The target is a PilZ domain-containing protein from Carnobacteriaceae.

Target sequence: MLNRRRLFRVRIKGFEQATMINYANKKSTYNIILINISGNGLSFMSRKKFPISKYNKYTFRFELEGEKFELEGYIVRNSFKEEDRYIKYGVKLITLSTKKESELIRRINKYQSRHYRNNILEDQKY

Starting antibody Fv, numbered sequentially along its heavy (H:) and light (L:) chains: VH: QVQLQESGPGLVKPSQTLSLTCSFSGFSLSSSEEGVGWIRQPSGKGLEWLAHIRSNGRKRYNPSLKSRLTISKDTSKNQVSLKITSVTAADTAVYFCARLRSRPFRFDSWGQGTLVTVSS VL: DIQMTQSTSSLSASVGDRVTITCRASQSISDFINWYQQKPGKAVKLLIYWGDYLQSGVPSRFSGSGSGTDYTLTISSLQQEDFATYFCQQTVPGSLTFGQGTKLEIK

Co-folded model of the target and the binder:
């Protein structure tokens, strides 16, 4: 992935739990439901309110098919539907290096190839 | 009208493999976000989740039993199967299948259960 | 693995009583909890999910509450058909564990 082009998004169908951690003055840990992930972003659902701020950095910890992920990012958007009583959040991932970004893309592709060939990409390809 | 029905052998000898089938109607595993799970209950005891499989083929197993469990689906037949290897008397229980809904996970429709006894 | 503890295994009550059944998680579950009802000879029934969402078709006398590790199911005015065993379940993915159950009996 030498040219670092924008990544296609892999929708995490089903409801993978992740842990969102705020390491500020007092460590806070939240359980959330992941929706999708790419090399530069993820989205999740929660019933809790979180501010949109690039200064509120979170660590996202989760496991997909036994493979552990730990990613940093900040919330850039939200949306709320009253009937659902939960909030969707968009996160921009903090990319530390080209190597780490390429590793993330490779690991996402590994997850994709092991599970869905067609199913996860159906929302994006079919 | 969502309905689920378990079928199984009733009696299984120790060390054998227990095979269970869940047949269901009123929903399909060909659409996103649906799943089927297996839960058991030994006589006079609580509920123990065993495994589930979702429409996208993702499987999850109770970690304490994972080495003995295999879950699979046949989407065209609206069936989900569970196998438990090397059974002992501790596997005697009523076995339920239930529809797994997502966002968040919940078992919102259950079969009536089928008793399986492990005895010599 | 997250253990769910229902400290009361059996509870006696009369029709019309307000009943509270409690469940404690071994770690915070952020409202990822469901409540089920089981009666002998009948299919298990989902009552409450995601902390306090009432399942379709469930009477409004059932409600859920709590946060963090401590959660409760409340029946505001007990009816004759409510005598059953009640289970909590955490739904934090990885392992879906149930509490041991609380049997609600006629006093």
């Amino acid at each position: 992935m030498l040219n670092r082009r924008r990544l296609f998004r892999v929708r995490i169908k089903g409801f993978e739990q992740a842990t969102m951690i705020n390491y500020a003055n007092k460590k806070s840990t939240y359980n959330i439901i992941l929706i999708n992930i790419s090399g530069n972003g993820l989205s999740f659902m929660s019933r809790k309110k979180f501010p949109i701020s690039k200064y509120n950095k979170y660590t996202f910890r989760f496991e997909l098919e036994g493979e552990k992920f730990e990613l940093e990012g900040y919330i850039v958007r939200n949306s709320f539907k009253e009937e659902d009583r939960y909030i969707k959040y968009g996160v921009k991932l903090i990319t530390l290096s080209t190597k780490k970004e390429s590793e993330l893309i490779r690991r996402i592709n590994k997850y994709q190839s092991r599970h869905y060939r067609n199913n996860i990409l159906e929302d994006q390809k079919y | 009208q969502v309905q689920l029905q378990e079928s199984g052998p009733g009696l299984v000898k120790p060390s054998q493999t227990l095979s269970l089938t869940c047949s269901f109607s009123g929903f399909s595993l060909s659409s996103s976000e649906e799943g089927v799970g297996w839960i058991r209950q030994p006589s006079g005891k609580g509920l123990e989740w065993l495994a589930h499989i979702r429409s996208n083929g993702r499987k999850r197993y109770n970690p304490s039993l994972k080495s003995r469990l295999t879950i699979s689906k046949d989407t065209s037949k609206n069936q989900v199967s569970l196998k438990i290897t090397s059974v002992t008397a501790a596997d005697t229980a009523v076995y339920f299948c239930a529809r797994l809904r997502s966002r968040p996970f919940r078992f919102d429709s259950w079969g009536q259960g089928t008793l399986v006894t492990v005895s010599s | 693995d997250i253990q769910m503890t229902q400290s009361t295994s059996s509870l006696s009550a009369s029709v019309g009583d307000r009943v509270t059944i409690t469940c404690r998680a071994s770690q915070s579950i952020s409202d990822f909890i469901n409540w089920y009802q089981q009666k002998p000879g009948k299919a298990v029934k989902l009552l409450i999910y995601w902390g306090d969402y009432l399942q379709s078709g469930v009477p409004s006398r059932f409600s859920g509450s709590g946060s963090g590790t401590d959660y409760t199911l409340t029946i505001s005015s007990l009816q004759q058909e409510d005598f059953a065993t009640y289970f909590c379940q955490q739904t934090v993915p990885g392992s879906l564990t149930f509490g041991q159950g609380t049997k609600l009996e006629i006093k």

Every structure here is a computer model, and every binding effect is predicted rather than measured.

## Round 1: H:p.Arg103Lys

H:Arg103, in CDR-H3, rests against the target's Phe15 and Met45. How does a swap to lysine look for binding?

Result: Poor; predicted binding deteriorates. The variant cannot be placed reliably on the target, so its contacts offer no explanation. Lysine keeps the positive charge, which suggests that charge alone is not what matters here.

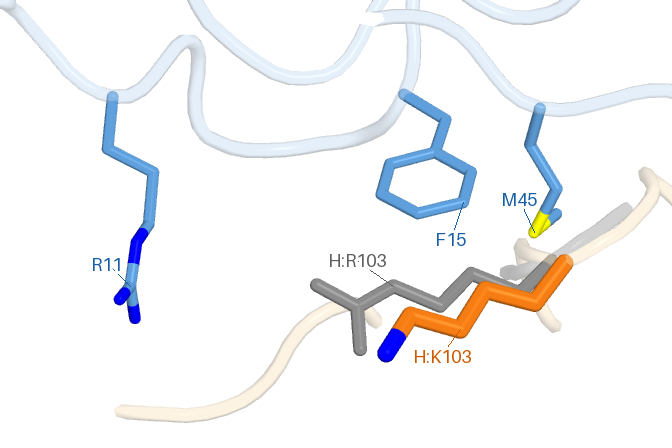
H:p.Arg103Lys, with the old side chain in gray, the new one in orange, and target Arg11, Phe15 and Met45 in blue. Throughout, dashed lines are the polar contacts of just the one model drawn; the discussion ignores those that don't recur across predictions.

## Round 2: L:p.Trp50Glu

In CDR-L2, L:Trp50 lies against target Ile33, Arg47 and Tyr86, and its backbone hydrogen-bonds to Arg47. What's the call on glutamate: keep, cut or indifferent?

Result: Cut; predicted binding worsens sharply. No trustworthy model of the complex emerges, but a small, charged side chain is probably a poor substitute for tryptophan's broad ring.

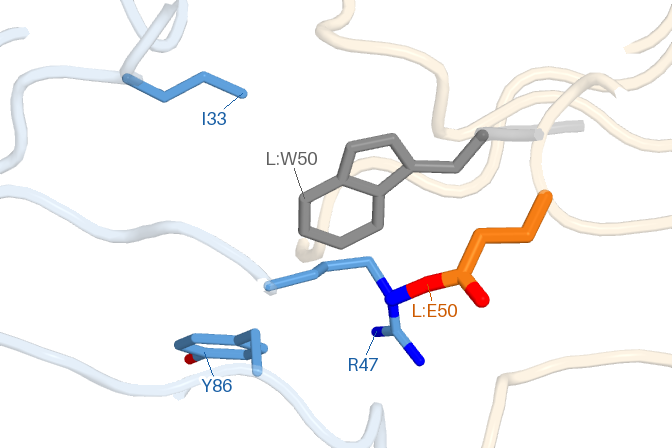
L:p.Trp50Glu beside target Ile33, Arg47 and Tyr86.

## Round 3: H:p.Arg103Pro

H:Arg103, still against target Phe15 and Met45, now becomes proline. Does the design gain or lose affinity?

Result: It gains predicted affinity and becomes the best design so far. Proline keeps those neighbors and adds target Ile33. Its compact, nonpolar ring likely suits this greasy patch, and it may also steady the loop.

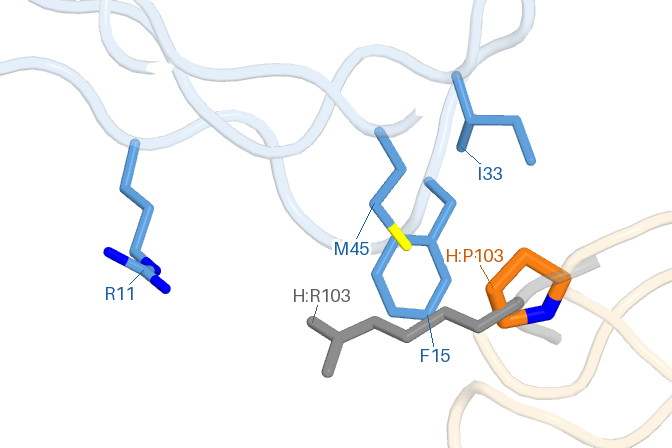
H:p.Arg103Pro beside target Arg11, Phe15, Ile33 and Met45.

## Round 4: L:p.Pro93His

L:Pro93, in CDR-L3, touches target Gln17. Is histidine tolerated without loss of affinity?

Result: Yes, with predicted affinity about the same, so proline stays. Histidine contacts target Gln17 and Ala18 and hydrogen-bonds to Thr19 and the Gln17 backbone. The cost of pulling polar groups out of water may cancel those gains.

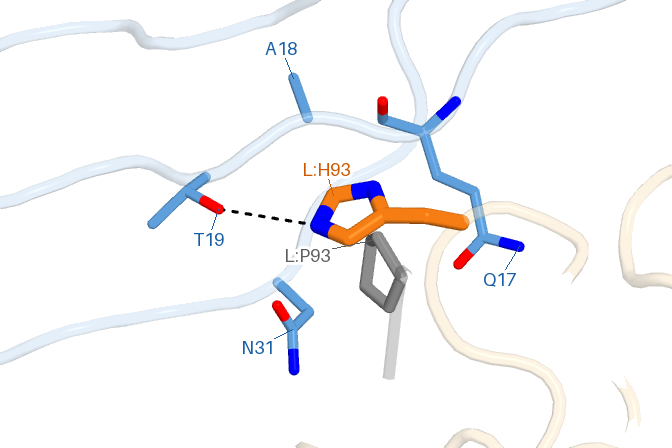
L:p.Pro93His near target Gln17, Ala18, Thr19 and Asn31.

## Round 5: H:p.Arg58Tyr

H:Arg58, in CDR-H2, sits against target Glu16 in a salt bridge and hydrogen-bonds to Tyr111. How does tyrosine look here?

Result: Unremarkable, with modelled binding essentially unchanged, and arginine stays. Tyrosine leans on target Glu16, Tyr111 and His115, and its backbone bonds to His115. Elsewhere, H:Gly57 gains a backbone hydrogen bond to target Asn119, while H:Lys59 and H:Lys73 pair with target Glu122 and Asp123. These additions may simply offset the lost salt bridge.

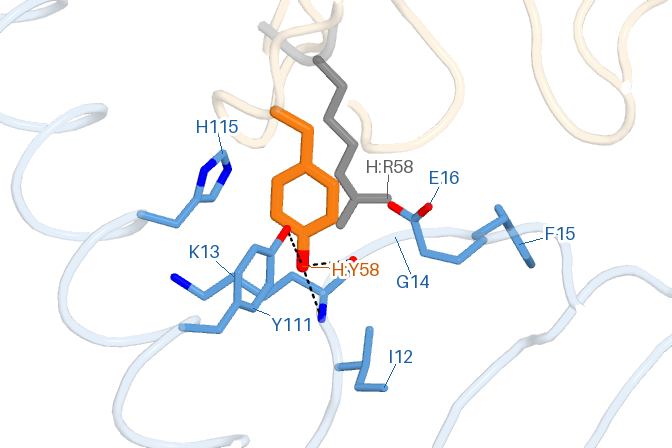
H:p.Arg58Tyr among target residues including Glu16, Tyr111 and His115.

## Round 6: L:p.Asp31Asn

In the best design so far, L:Asp31 of CDR-L1 has no lasting contact with the target. Asparagine: keep, cut or indifferent?

Result: Indifferent; computed binding is flat, and aspartate stays. Asparagine finds no regular partner either. The contacts that H:Gly57, H:Lys59 and H:Lys73 made in round 5 reappear, again without evident benefit.

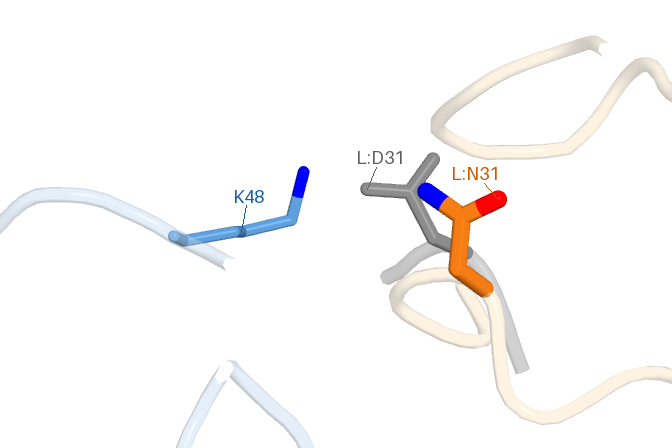
L:p.Asp31Asn shown with target Lys48.

## Round 7: L:p.Ser30Asp

Next door, L:Ser30 nestles against target Asn31, hydrogen-bonding to its side chain and backbone. Does aspartate gain or lose affinity compared with the best design so far?

Result: It gains affinity in the prediction, and the swap is carried forward. Aspartate preserves the Asn31 contacts and reaches target Lys48 to form a salt bridge. Adding a charge pair while keeping the hydrogen bonds probably explains the gain.

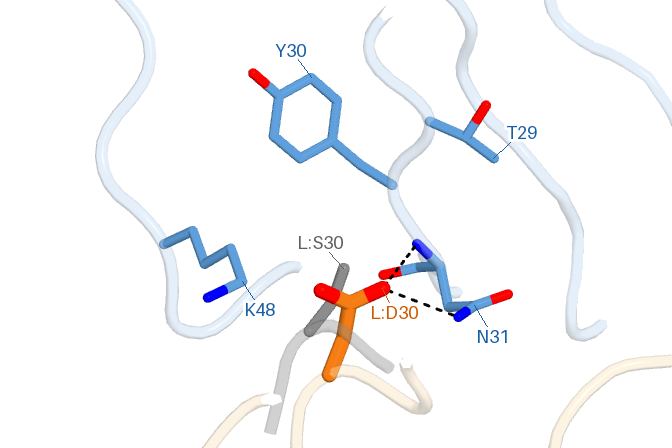
L:p.Ser30Asp beside target Thr29, Tyr30, Asn31 and Lys48.

## Round 8: H:p.Arg60Lys

At this stage, H:Arg60 in CDR-H2 only grazes target Glu16. Is lysine tolerated without loss of affinity?

Result: Yes, and predicted affinity even improves, so lysine is kept. It forms a salt bridge with Glu16 and a hydrogen bond to target Gln17. The L:Val92 backbone also bonds to Gln17, and L:Pro93 meets target Asn31. The slimmer side chain may position the same charge more comfortably.

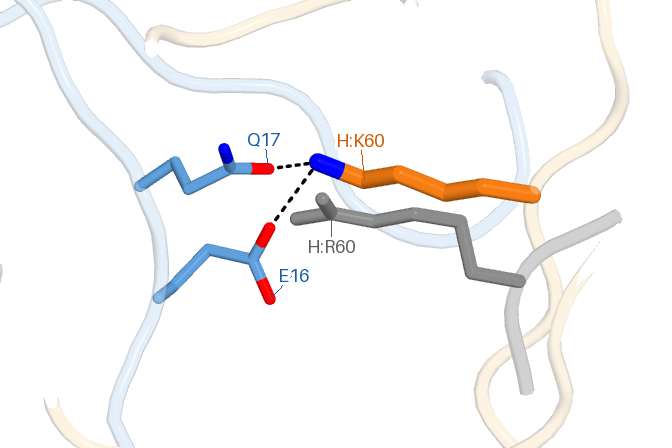
H:p.Arg60Lys near target Glu16 and Gln17.

## Round 9: L:p.Asp52Arg

L:Asp52, in CDR-L2, forms salt bridges with target Arg47 and Arg85. How does arginine look for binding?

Result: Very poor; binding is predicted to deteriorate greatly. The modelled complex is too uncertain to read, but reversing the charge likely turns attraction to those arginines into repulsion.

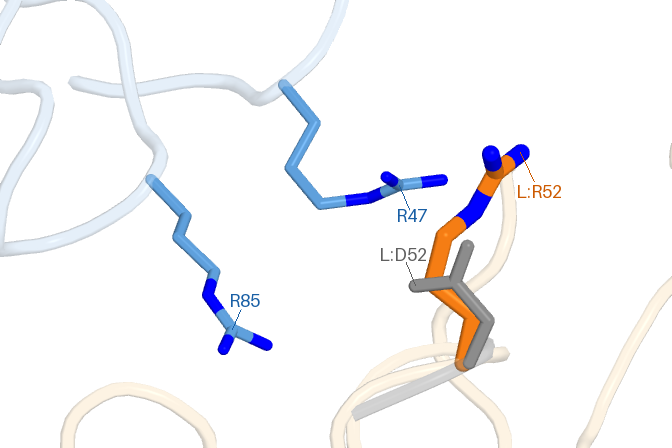
L:p.Asp52Arg shown with target Arg47 and Arg85.

## Round 10: L:p.Trp50Asp

L:Trp50 now covers target Met45 as well as Ile33, Arg47 and Tyr86, and retains its backbone bond to Arg47. What's the call on aspartate?

Result: Cut; computed binding is far worse. Aspartate keeps the backbone bond and forms salt bridges with target Arg47 and Arg85, but the nonpolar contacts disappear. The antibody shifts, costing L:Asp30 a hydrogen bond to target Asn31 and L:Tyr53 its hold on target Asp84. Together with round 2, this suggests that charge pairing cannot replace the ring's packing.

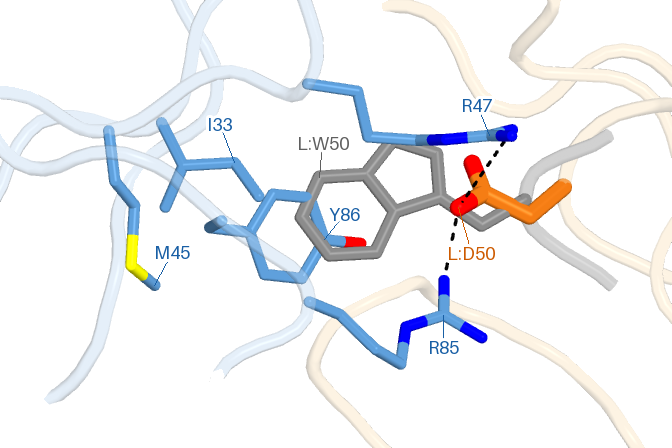
L:p.Trp50Asp among target Ile33, Met45, Arg47, Arg85 and Tyr86.

## Round 11: H:p.Phe105Asn

H:Phe105, in CDR-H3, presses against target Gln17. Does an asparagine variant gain or lose affinity?

Result: It loses a great deal of predicted affinity. Asparagine hardly reaches Gln17, and the L:Val92 backbone bond to that residue goes. H:Arg54 also lets go of target Phe15 and Glu16, so the phenyl ring may brace the surrounding polar contacts.

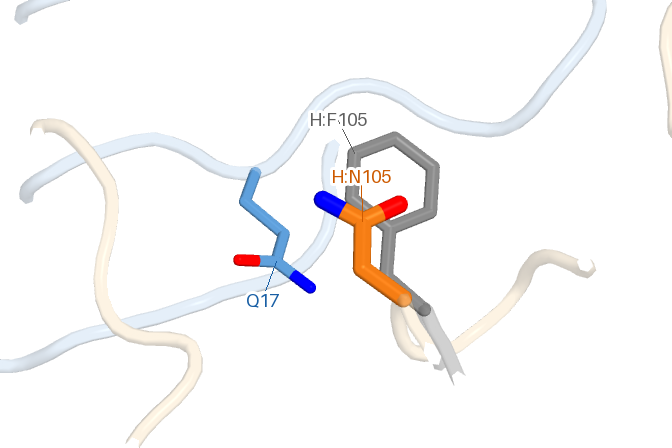
H:p.Phe105Asn beside target Gln17.

## Round 12: H:p.Arg54Tyr

H:Arg54, in CDR-H2, makes a salt bridge with target Glu16 and a hydrogen bond to the Phe15 backbone. Is tyrosine tolerated?

Result: No, modelled affinity falls steeply. Tyrosine keeps the hydrogen bond and lies against target Gly14 and Phe15, but the salt bridge is gone. H:Arg58 loses its bond to the target's Lys13 backbone, while H:Phe105 and L:Val92 lose contacts with target Gln17. The charge pair seems to anchor this neighborhood.

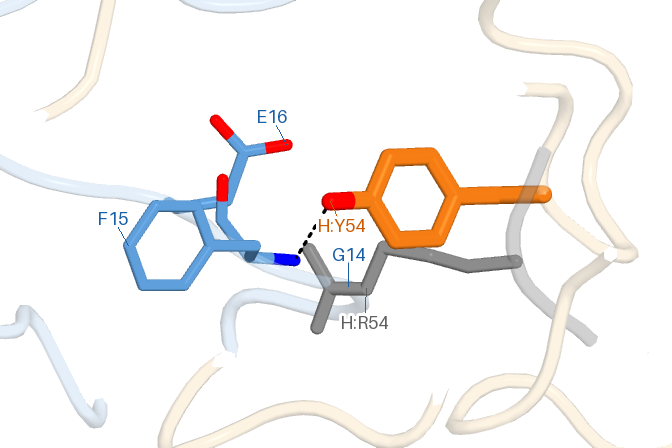
H:p.Arg54Tyr near target Gly14, Phe15 and Glu16.

## Round 13: H:p.Pro103Tyr

H:Pro103 sits on target Phe15, Ile33 and Met45. How does tyrosine look in its place?

Result: Poor; binding is expected to weaken, so proline stays. Tyrosine touches the same residues, so the contacts do not explain the drop. Proline's compact shape or rigid backbone may be what tyrosine, arginine and lysine all lack.

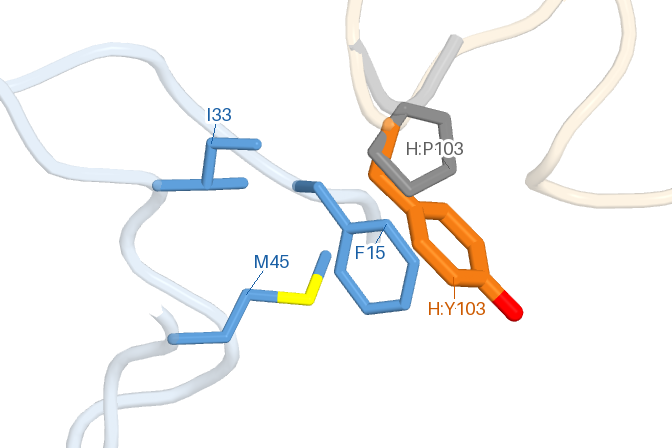
H:p.Pro103Tyr beside target Phe15, Ile33 and Met45.

## Round 14: L:p.Val92Arg

L:Val92, in CDR-L3, touches target Asn31 and hydrogen-bonds through its backbone to Gln17. Arginine: keep, cut or indifferent?

Result: Cut; predicted binding worsens dramatically. Arginine stays against Asn31 and hydrogen-bonds to it, but the antibody changes position. The Gln17 bond is lost, as is the contact between L:Pro93 and Asn31. New contacts, from H:Asn56 to the target's Lys13 backbone and from L:Phe32 to Gln17, do not compensate. The long, charged side chain probably cannot fit without disturbing its surroundings.

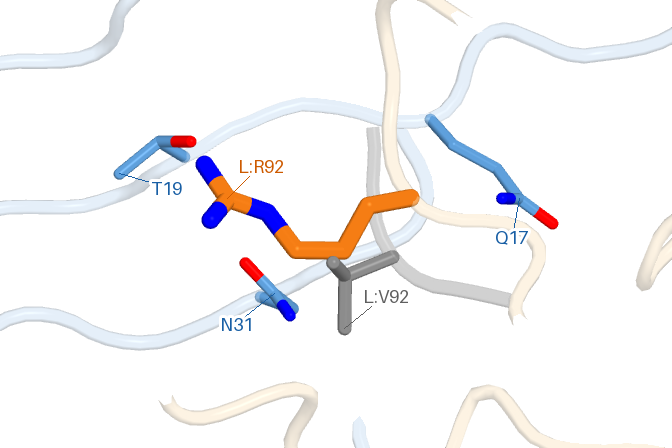
L:p.Val92Arg near target Gln17, Thr19 and Asn31.

## Round 15: L:p.Leu96Trp

L:Leu96, also in CDR-L3, just brushes target Gln17. Does tryptophan gain or lose affinity compared with the best design so far?

Result: It gains predicted affinity, and the swap is kept. Tryptophan settles against Gln17, although L:Val92 loses its backbone bond there and L:Pro93 leaves target Asn31. The larger ring plausibly fills space that leucine leaves open, outweighing those losses.

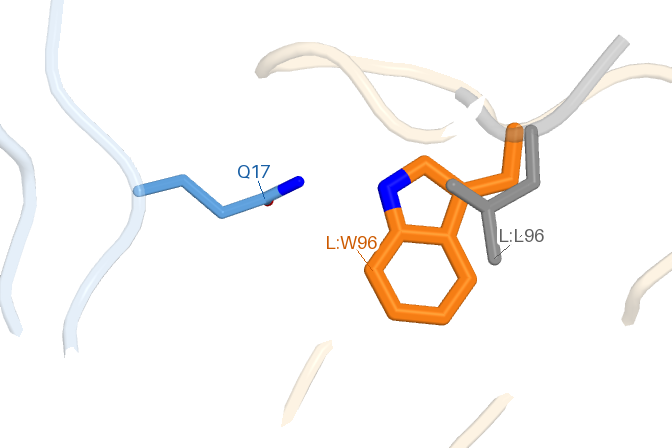
L:p.Leu96Trp beside target Gln17.

## What this target wants

The best design overall combines H:p.Arg60Lys, H:p.Arg103Pro, L:p.Ser30Asp and L:p.Leu96Trp. Its interface is modelled with confidence, and its predicted binding is far better than the starting design's.

Its sequence: VH: QVQLQESGPGLVKPSQTLSLTCSFSGFSLSSSEEGVGWIRQPSGKGLEWLAHIRSNGRKKYNPSLKSRLTISKDTSKNQVSLKITSVTAADTAVYFCARLRSPPFRFDSWGQGTLVTVSS VL: DIQMTQSTSSLSASVGDRVTITCRASQSIDDFINWYQQKPGKAVKLLIYWGDYLQSGVPSRFSGSGSGTDYTLTISSLQQEDFATYFCQQTVPGSWTFGQGTKLEIK

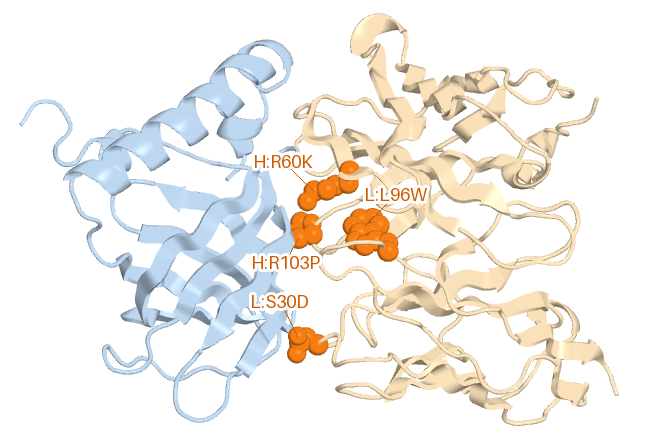
The whole final complex, with the target in pale blue, the binder in pale orange and the side chains that differ from the start as orange spheres.

The predictions favor nonpolar rings over the target's Phe15, Ile33 and Met45 patch, with compact proline at H:103 and broad tryptophan at L:50. They also favor aromatic side chains against target Gln17, supplied by H:Phe105 and L:Trp96.

Around that packing, they favor matched charges. H:Arg54, H:Arg58 and H:Lys60 surround target Glu16, though H:58 accepts tyrosine too. On the light chain, L:Asp30 pairs with target Lys48, and L:Asp52 with target Arg47 and Arg85.

The predictions argue against acids at L:50, arginine at L:52 or L:92, tyrosine at H:54, asparagine at H:105 and large side chains at H:103. Extra polar contacts alone promise little: in these models they pay off when the existing packing and the antibody's position on the target are preserved.